The starting design was a 79-residue helical minibinder that laid its first and third helices against a largely helical, acidic surface of arsenate reductase from Actinomycetes.

Target sequence: MEWAPAECTLPTEERPLRTAEFDELFASALRGLERVGPTHLRLILEGGEQAEQTARDLATRETGCCSFFSFTCTPGGEGLALDIEVPAVHVKVLDGLAVRAIEAAPRIAS

Starting binder sequence: PSAAERARMEARAQRMAPPAIESSRVLIKVMRKDPPRAQTPYIRKLRRNLIRRTRILLRQIDPSSENARGLRQVLRRLQ

The two are predicted to dock like this:
Amino acid sequence: MEWAPAECTLPTEERPLRTAEFDELFASALRGLERVGPTHLRLILEGGEQAEQTARDLATRETGCCSFFSFTCTPGGEGLALDIEVPAVHVKVLDGLAVRAIEAAPRIAS
Amino acid sequence: PSAAERARMEARAQRMAPPAIESSRVLIKVMRKDPPRAQTPYIRKLRRNLIRRTRILLRQIDPSSENARGLRQVLRRLQ
């Protein structure tokens, strides 16, 4: 109600809550990761209604707060593809997100 | 798993503990300062997820470590 607008719902000091949301998605569902290009990261998530809903909710909220992110969520027979793109000036943000995904996902971590 | 595998699993858990502690501390502050917001589905889901994650990390980390102490502290406050 008061905190659920269509756009950004978290002030800056609460960004660690968004981190917790991403970490949970990665830990529970991330199966693979591909750096398609310097500005394009592709995540392969386990399919399923709950994982897909979580990914779409996160994409919507993060786009509202960080307008330079472009999220495309593509369901398919092999699971869910989440494509994340940024302008070239924000490549380092995407680098950080990729590192975090690897750290949070036990199935991918070395 | 081998000793090397266990060491890698613990090292990863030790790296994941500080962000989990930080997220938990922020959530605890939000719940304390805004009780009606603490009852929203969004905050309740974050709380459940952080409790579960914290318990998993505690099983993987040396219980005498500083990070384990921090995780136990936030877990008590989240529960």
């Amino acid at each position: 109600m008061e905190w659920a607008p269509a756009e950004c719902t978290l002030p800056t000091e609460e960004r660690p809550l968004r981190t917790a949301e991403f970490d949970e998605l990665f830990a529970s569902a991330l199966r693979g990761l591909e750096r398609v290009g310097p500005t394009h990261l592709r995540l392969i998530l386990e399919g399923g209604e709950q994982a897909e809903q979580t990914a779409r909710d996160l994409a919507t909220r993060e786009t509202g707060c960080c307008s330079f992110f472009s999220f495309t969520c593509t369901p398919g027979g092999e699971g869910l593809a989440l494509d994340i793109e940024v302008p070239a000036v924000h490549v380092k943000v995407l680098d950080g997100l990729a590192v975090r995904a690897i750290e949070a996902a036990p199935r991918i971590a070395s | 798993p081998s000793a090397a595998e266990r060491a890698r699993m613990e090292a990863r858990a030790q790296r994941m503990a500080p962000p989990a502690i930080e997220s938990s501390r922020v959530l605890i502050k939000v719940m304390r300062k805004d009780p009606p917001r603490a009852q929203t589905p969004y905050i309740r889901k974050l709380r459940r997820n952080l409790i579960r994650r914290t318990r998993i990390l505690l099983r993987q980390i040396d219980p005498s470590s500083e990070n384990a102490r921090g995780l136990r502290q936030v877990l008590r406050r989240l529960q």

All structures and binding outcomes described here were computed, not measured.

On binder helix 1, Arg12, Arg15 and Met16 met target Glu103, while Glu22, Ser23, Val26 and Leu27 covered target Pro16 and Leu17. Arg37, on helix 2, formed a salt bridge with target Glu14. From helix 3, Tyr42 hydrogen-bonded to target Glu21, and Arg52 and Arg53 paired with target Glu24. This design served as the first lead.

With L50P in place, the binder plausibly bound the target far worse. Leu50 had rested against target Ala20, and the mutant could not be placed reliably on the target. Proline lacks the backbone amide hydrogen that a helix uses, so it may have distorted helix 3.

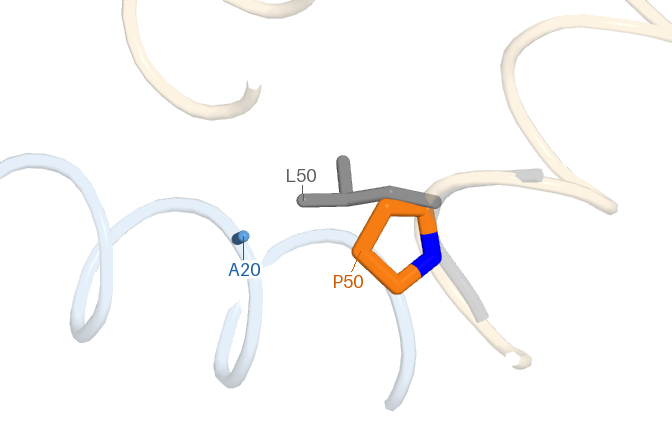
L50P overlaid on the earlier pose beside target Ala20, with the old side chain gray, the new one orange and target residues blue. Dashes in these pictures mark polar contacts in a single prediction; the description keeps to bonds found in a majority of the models.

As a variant of the current lead, E22F was predicted to be a much weaker binder. Glu22 had lain against target Pro16, and no dependable binding mode emerged with phenylalanine. Aromatic rings can stack on proline, so this contact alone did not explain the loss.

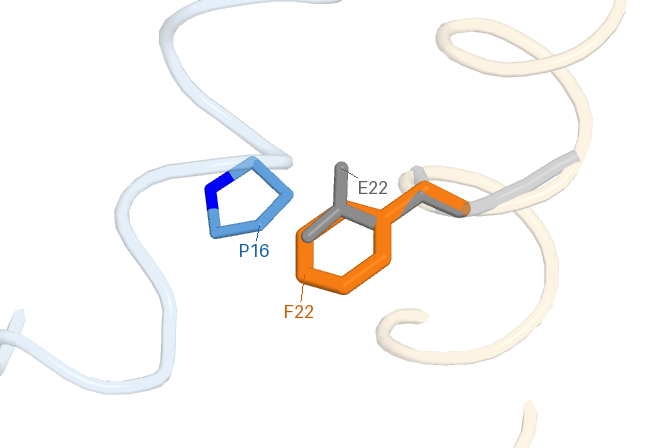
E22F overlaid on the earlier pose, with target Pro16.

When S23Q and N49A were made together, the binder was predicted to bind better. Ser23 had touched target Pro16 and hydrogen-bonded to its backbone. The longer Gln23 spanned target Pro16, Thr19 and Ala20 and hydrogen-bonded to target Asp23, while Ala49 kept the asparagine's contact with target Glu24. Elsewhere, binder Arg53 gained contacts with target Asp23, and binder Leu50 left target Ala20. Glutamine's reach may have helped, although neither mutation was tested alone. Both were carried forward.

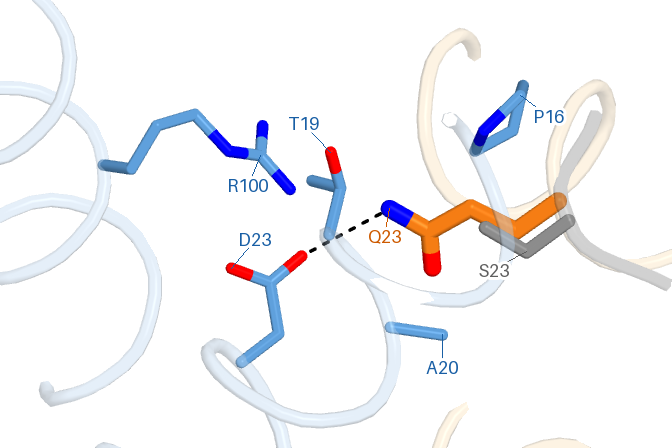
S23Q with target Pro16, Thr19, Ala20, Asp23 and Arg100.

Y42E with L46F probably impaired binding severely, as modelled. Tyr42 had hydrogen-bonded to target Glu21, and Leu46 had fitted against target Leu17, Ala20 and Glu21. The mutant had no well-defined placement. Repulsion between the new glutamate and target Glu21, or crowding by the phenyl ring, could have been responsible.

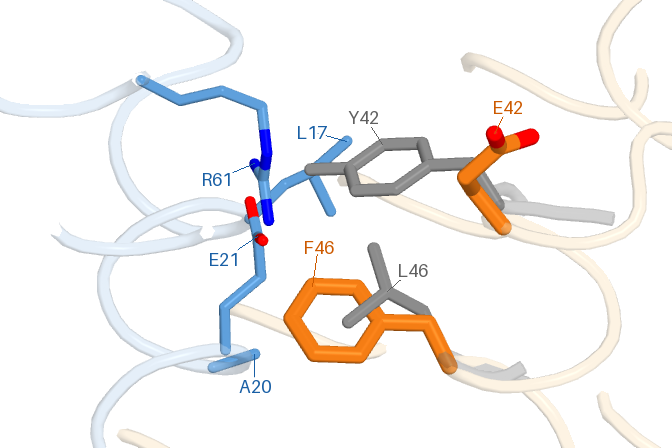
Y42E and L46F overlaid on the earlier pose, with target Leu17, Ala20, Glu21 and Arg61.

The pairing of E22W and R53Q was likely a major setback. In the current lead, Glu22 touched target Pro16, and Arg53 held target Asp23 through a salt bridge and a backbone hydrogen bond. No trustworthy complex was obtained, perhaps because of the bulky indole, the lost positive charge, or both.

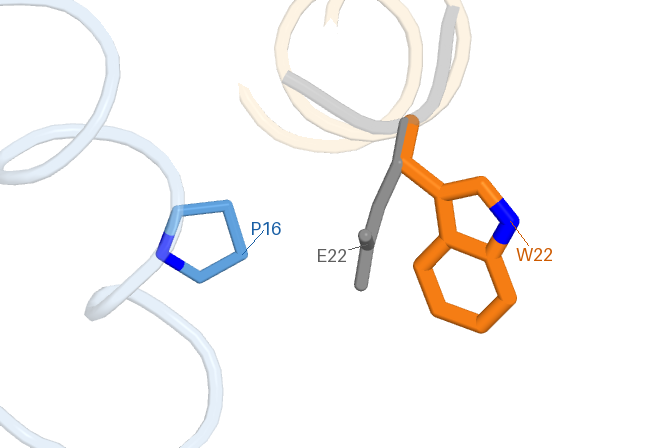
E22W overlaid on the earlier pose, with target Pro16.

For the mutant carrying Q23I and V26Y, binding was expected to fall sharply relative to the current lead. Its position on the target was uncertain. Isoleucine could not reproduce the hydrogen bond from Gln23 to target Asp23, and tyrosine may have been too large where Val26 had met target Pro16 and Leu17.

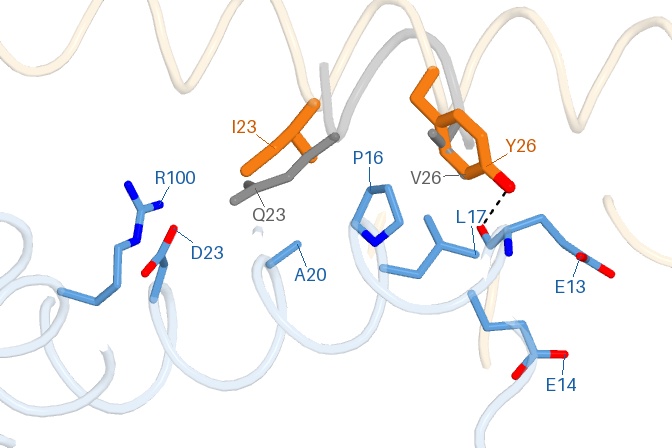
Q23I and V26Y with target Glu13, Glu14, Pro16, Leu17, Ala20, Asp23 and Arg100.

With M16F and R37H in place, predicted binding was far worse. Phe16 lay against target Glu103 and Ala104, as methionine had, but His37 lost the salt bridge to target Glu14 and found no lasting partner. Histidine is shorter than arginine and mostly neutral, which made it the likelier cause, although its effect was not isolated.

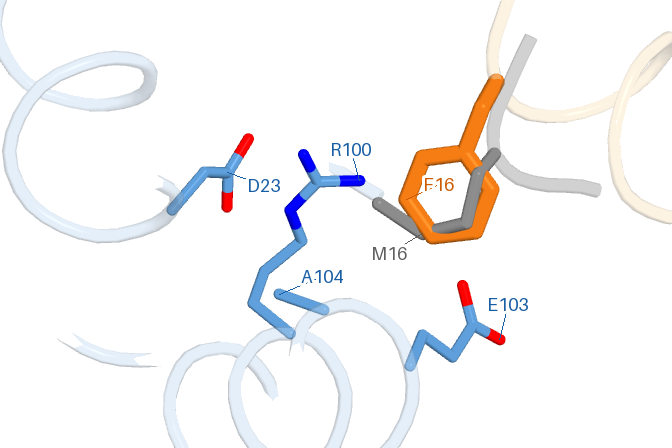
M16F with target Asp23, Arg100, Glu103 and Ala104.

As a variant of the current lead, R37H with K45Y was computed to be a much weaker binder. Arg37 had paired with target Glu14, whereas Lys45 on helix 3 had only grazed target Thr54. The mutant adopted no convincing orientation, possibly because two positive charges had been removed opposite an acidic surface.

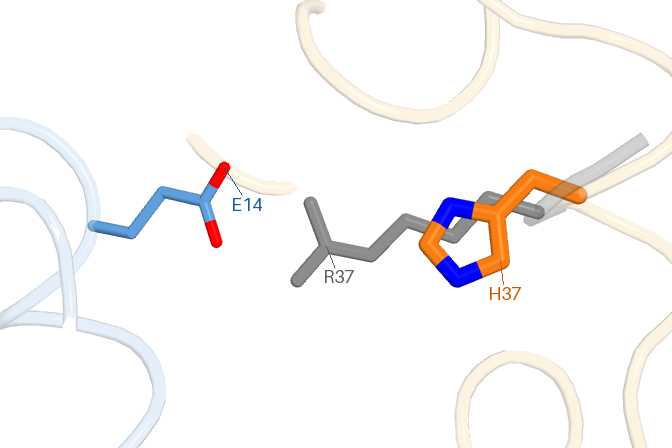
R37H overlaid on the earlier pose, with target Glu14.

When L27E and R52M were made, the binder was predicted to bind far worse. Leu27 had made a hydrophobic contact with target Leu17, and Arg52 a salt bridge with target Glu24. No reliable complex resulted. Each mutation apparently mismatched its partner, offering a charge to the leucine and a nonpolar chain to the glutamate.

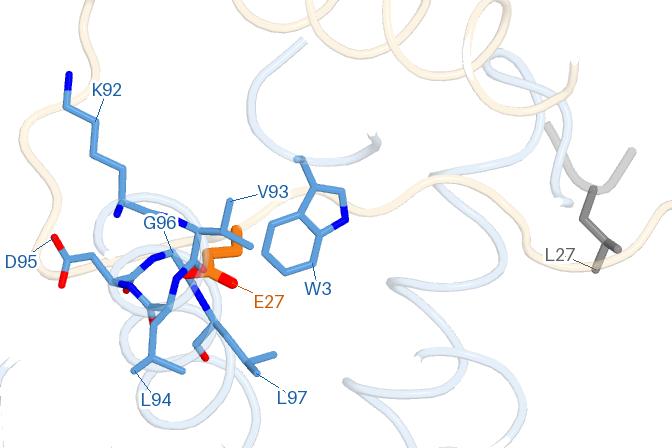
L27E overlaid on the earlier pose, with target Trp3 and Lys92 through Leu97.

A49K with R53H probably weakened binding greatly, according to the prediction. Ala49 had sat against target Glu24 and Arg53 had engaged target Asp23, but the mutant's contacts could not be assigned. Lysine might have suited the nearby acid, yet any benefit seemed outweighed by its bulk or by the loss of arginine.

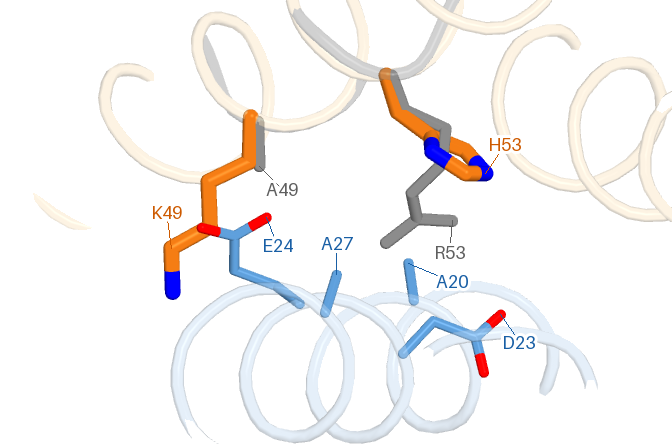
A49K and R53H overlaid on the earlier pose, with target Ala20, Asp23, Glu24 and Ala27.

Combining E22Q and L50K was likely a large step backward. Glu22 had contacted target Pro16, while Leu50 no longer touched the target consistently. The mutant lacked a settled binding mode, which these contacts did little to explain. One possibility was that Leu50 supported the binder's own fold.

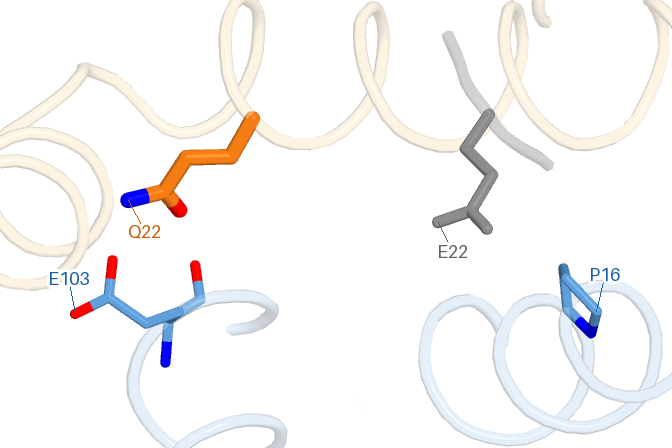
E22Q overlaid on the earlier pose, with target Pro16 and Glu103.

For R15V with R53I, binding was expected to drop far below that of the current lead. Arg15 and Arg53 had formed salt bridges with target Glu103 and Asp23, respectively, and neither replacement maintained a target contact. The short, branched hydrocarbons presumably lacked both the reach and the charge for these acids.

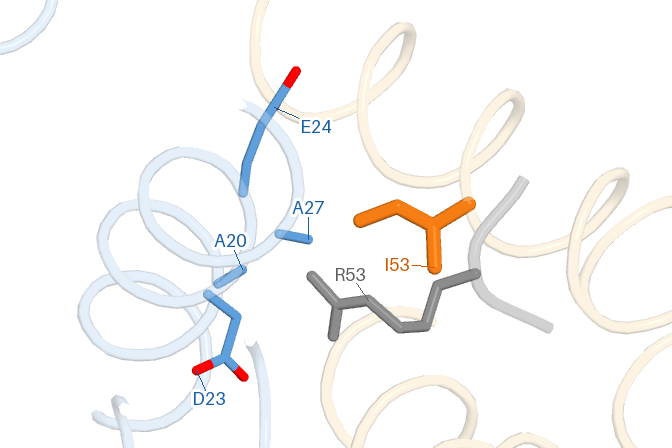
R53I with target Ala20, Asp23, Glu24 and Ala27.

With Y42R in place, the modelled binder plausibly bound better. Tyr42 had lain against target Glu21 and hydrogen-bonded to it. Arg42 formed salt bridges with both Glu21 and Asp57 of the target and also lay along target Arg61. The two ion pairs apparently outweighed that nearby like charge, and the mutant became the current lead.

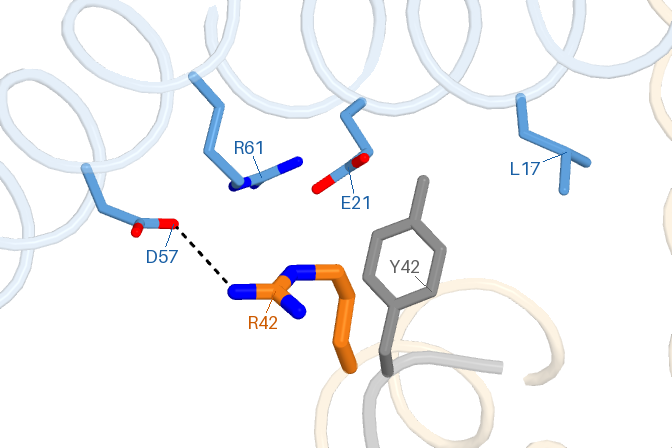
Y42R with target Leu17, Glu21, Asp57 and Arg61.

As a variant of this lead, L27Y with R37S was predicted to be a far weaker binder. Leu27 had contacted target Leu17 and Arg37 had paired with target Glu14, but the mutant could not be positioned with any certainty. Serine could not supply the salt bridge, and tyrosine may have fitted poorly in leucine's place.

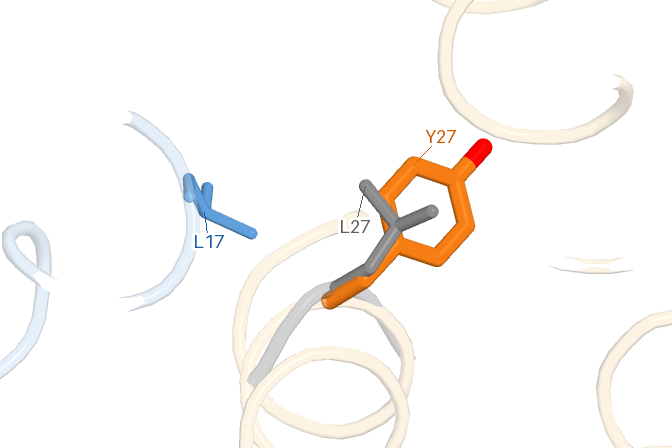
L27Y overlaid on the earlier pose, with target Leu17.

When V26A and K29R were made on helix 1, the binder was expected to bind better. Ala26 retained valine's contacts with target Pro16 and Leu17. Lys29 had lacked a stable target partner, whereas Arg29 just brushed target Glu13, and binder Gln23 regained a contact with target Thr19. The smaller alanine may have let the helix settle, or arginine may have added some attraction, but their contributions were not separated. Both mutations were kept.

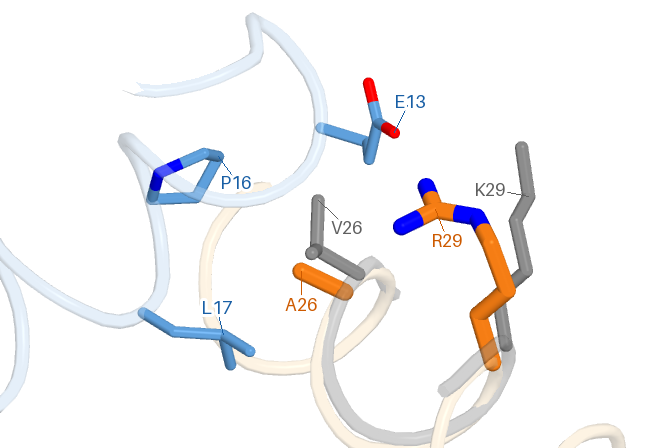
V26A and K29R with target Glu13, Pro16 and Leu17.

R37K with L46Y probably impaired binding, as computed. Arg37 had paired with target Glu14, and Leu46 had rested on target Ala20 and Glu21. The mutant sat differently, with Lys37 against target Val99 and Tyr46 against target Ile102. Keeping a positive charge at position 37 was thus not enough to preserve the arrangement, at least alongside a larger residue at 46.

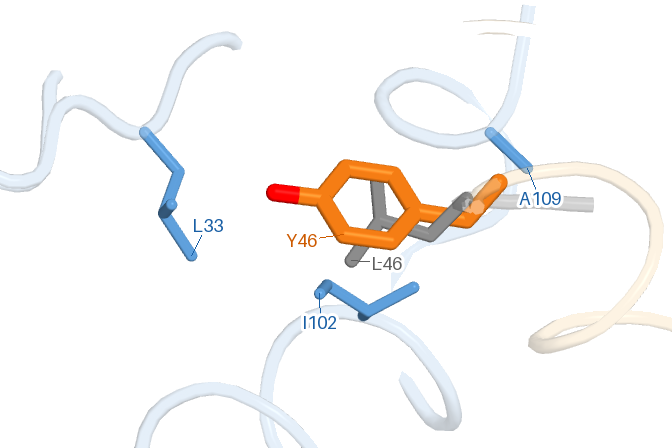
L46Y with target Leu33, Ile102 and Ala109, the earlier binder overlaid on the new pose.

The best design overall carried S23Q, V26A, K29R, Y42R and N49A. It was predicted to bind far better than the starting design, with a confidently modelled interface.

Final binder sequence: PSAAERARMEARAQRMAPPAIEQSRALIRVMRKDPPRAQTPRIRKLRRALIRRTRILLRQIDPSSENARGLRQVLRRLQ

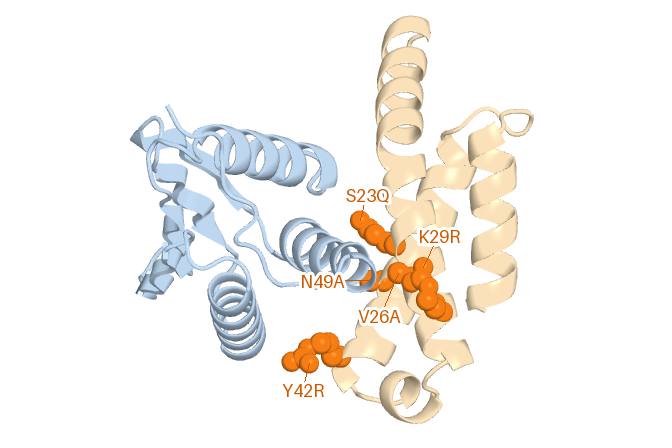
The final complex, with the target pale blue, the binder pale orange and side chains that differ from the start as orange spheres.

Overall, the predictions favored a binder that met the target's acids with arginines: Arg15 at target Glu103, Arg37 at Glu14, Arg42 at Glu21 and Asp57, and Arg52 at Glu24. In the final complex, binder Arg12 and Arg53 hydrogen-bonded to the target backbone at Glu103 and Ala104, respectively. At the center, the favored design used glutamine at binder position 23 to reach target Asp23. Around it lay aliphatic side chains, with Ala26 and Leu27 over the target's Pro16 and Leu17 patch, Leu46 on target Ala20 and Glu21, and Ala49 beside target Glu24.

The predictions disfavored proline at binder position 50 and phenylalanine in place of Glu22. They also went against replacing Arg15, Arg37, Arg52 or Arg53, placing acids at 27 or 42, and adding aromatic bulk at 26, 27 or 46, although these cautions rested on double mutants and were less certain for any single position.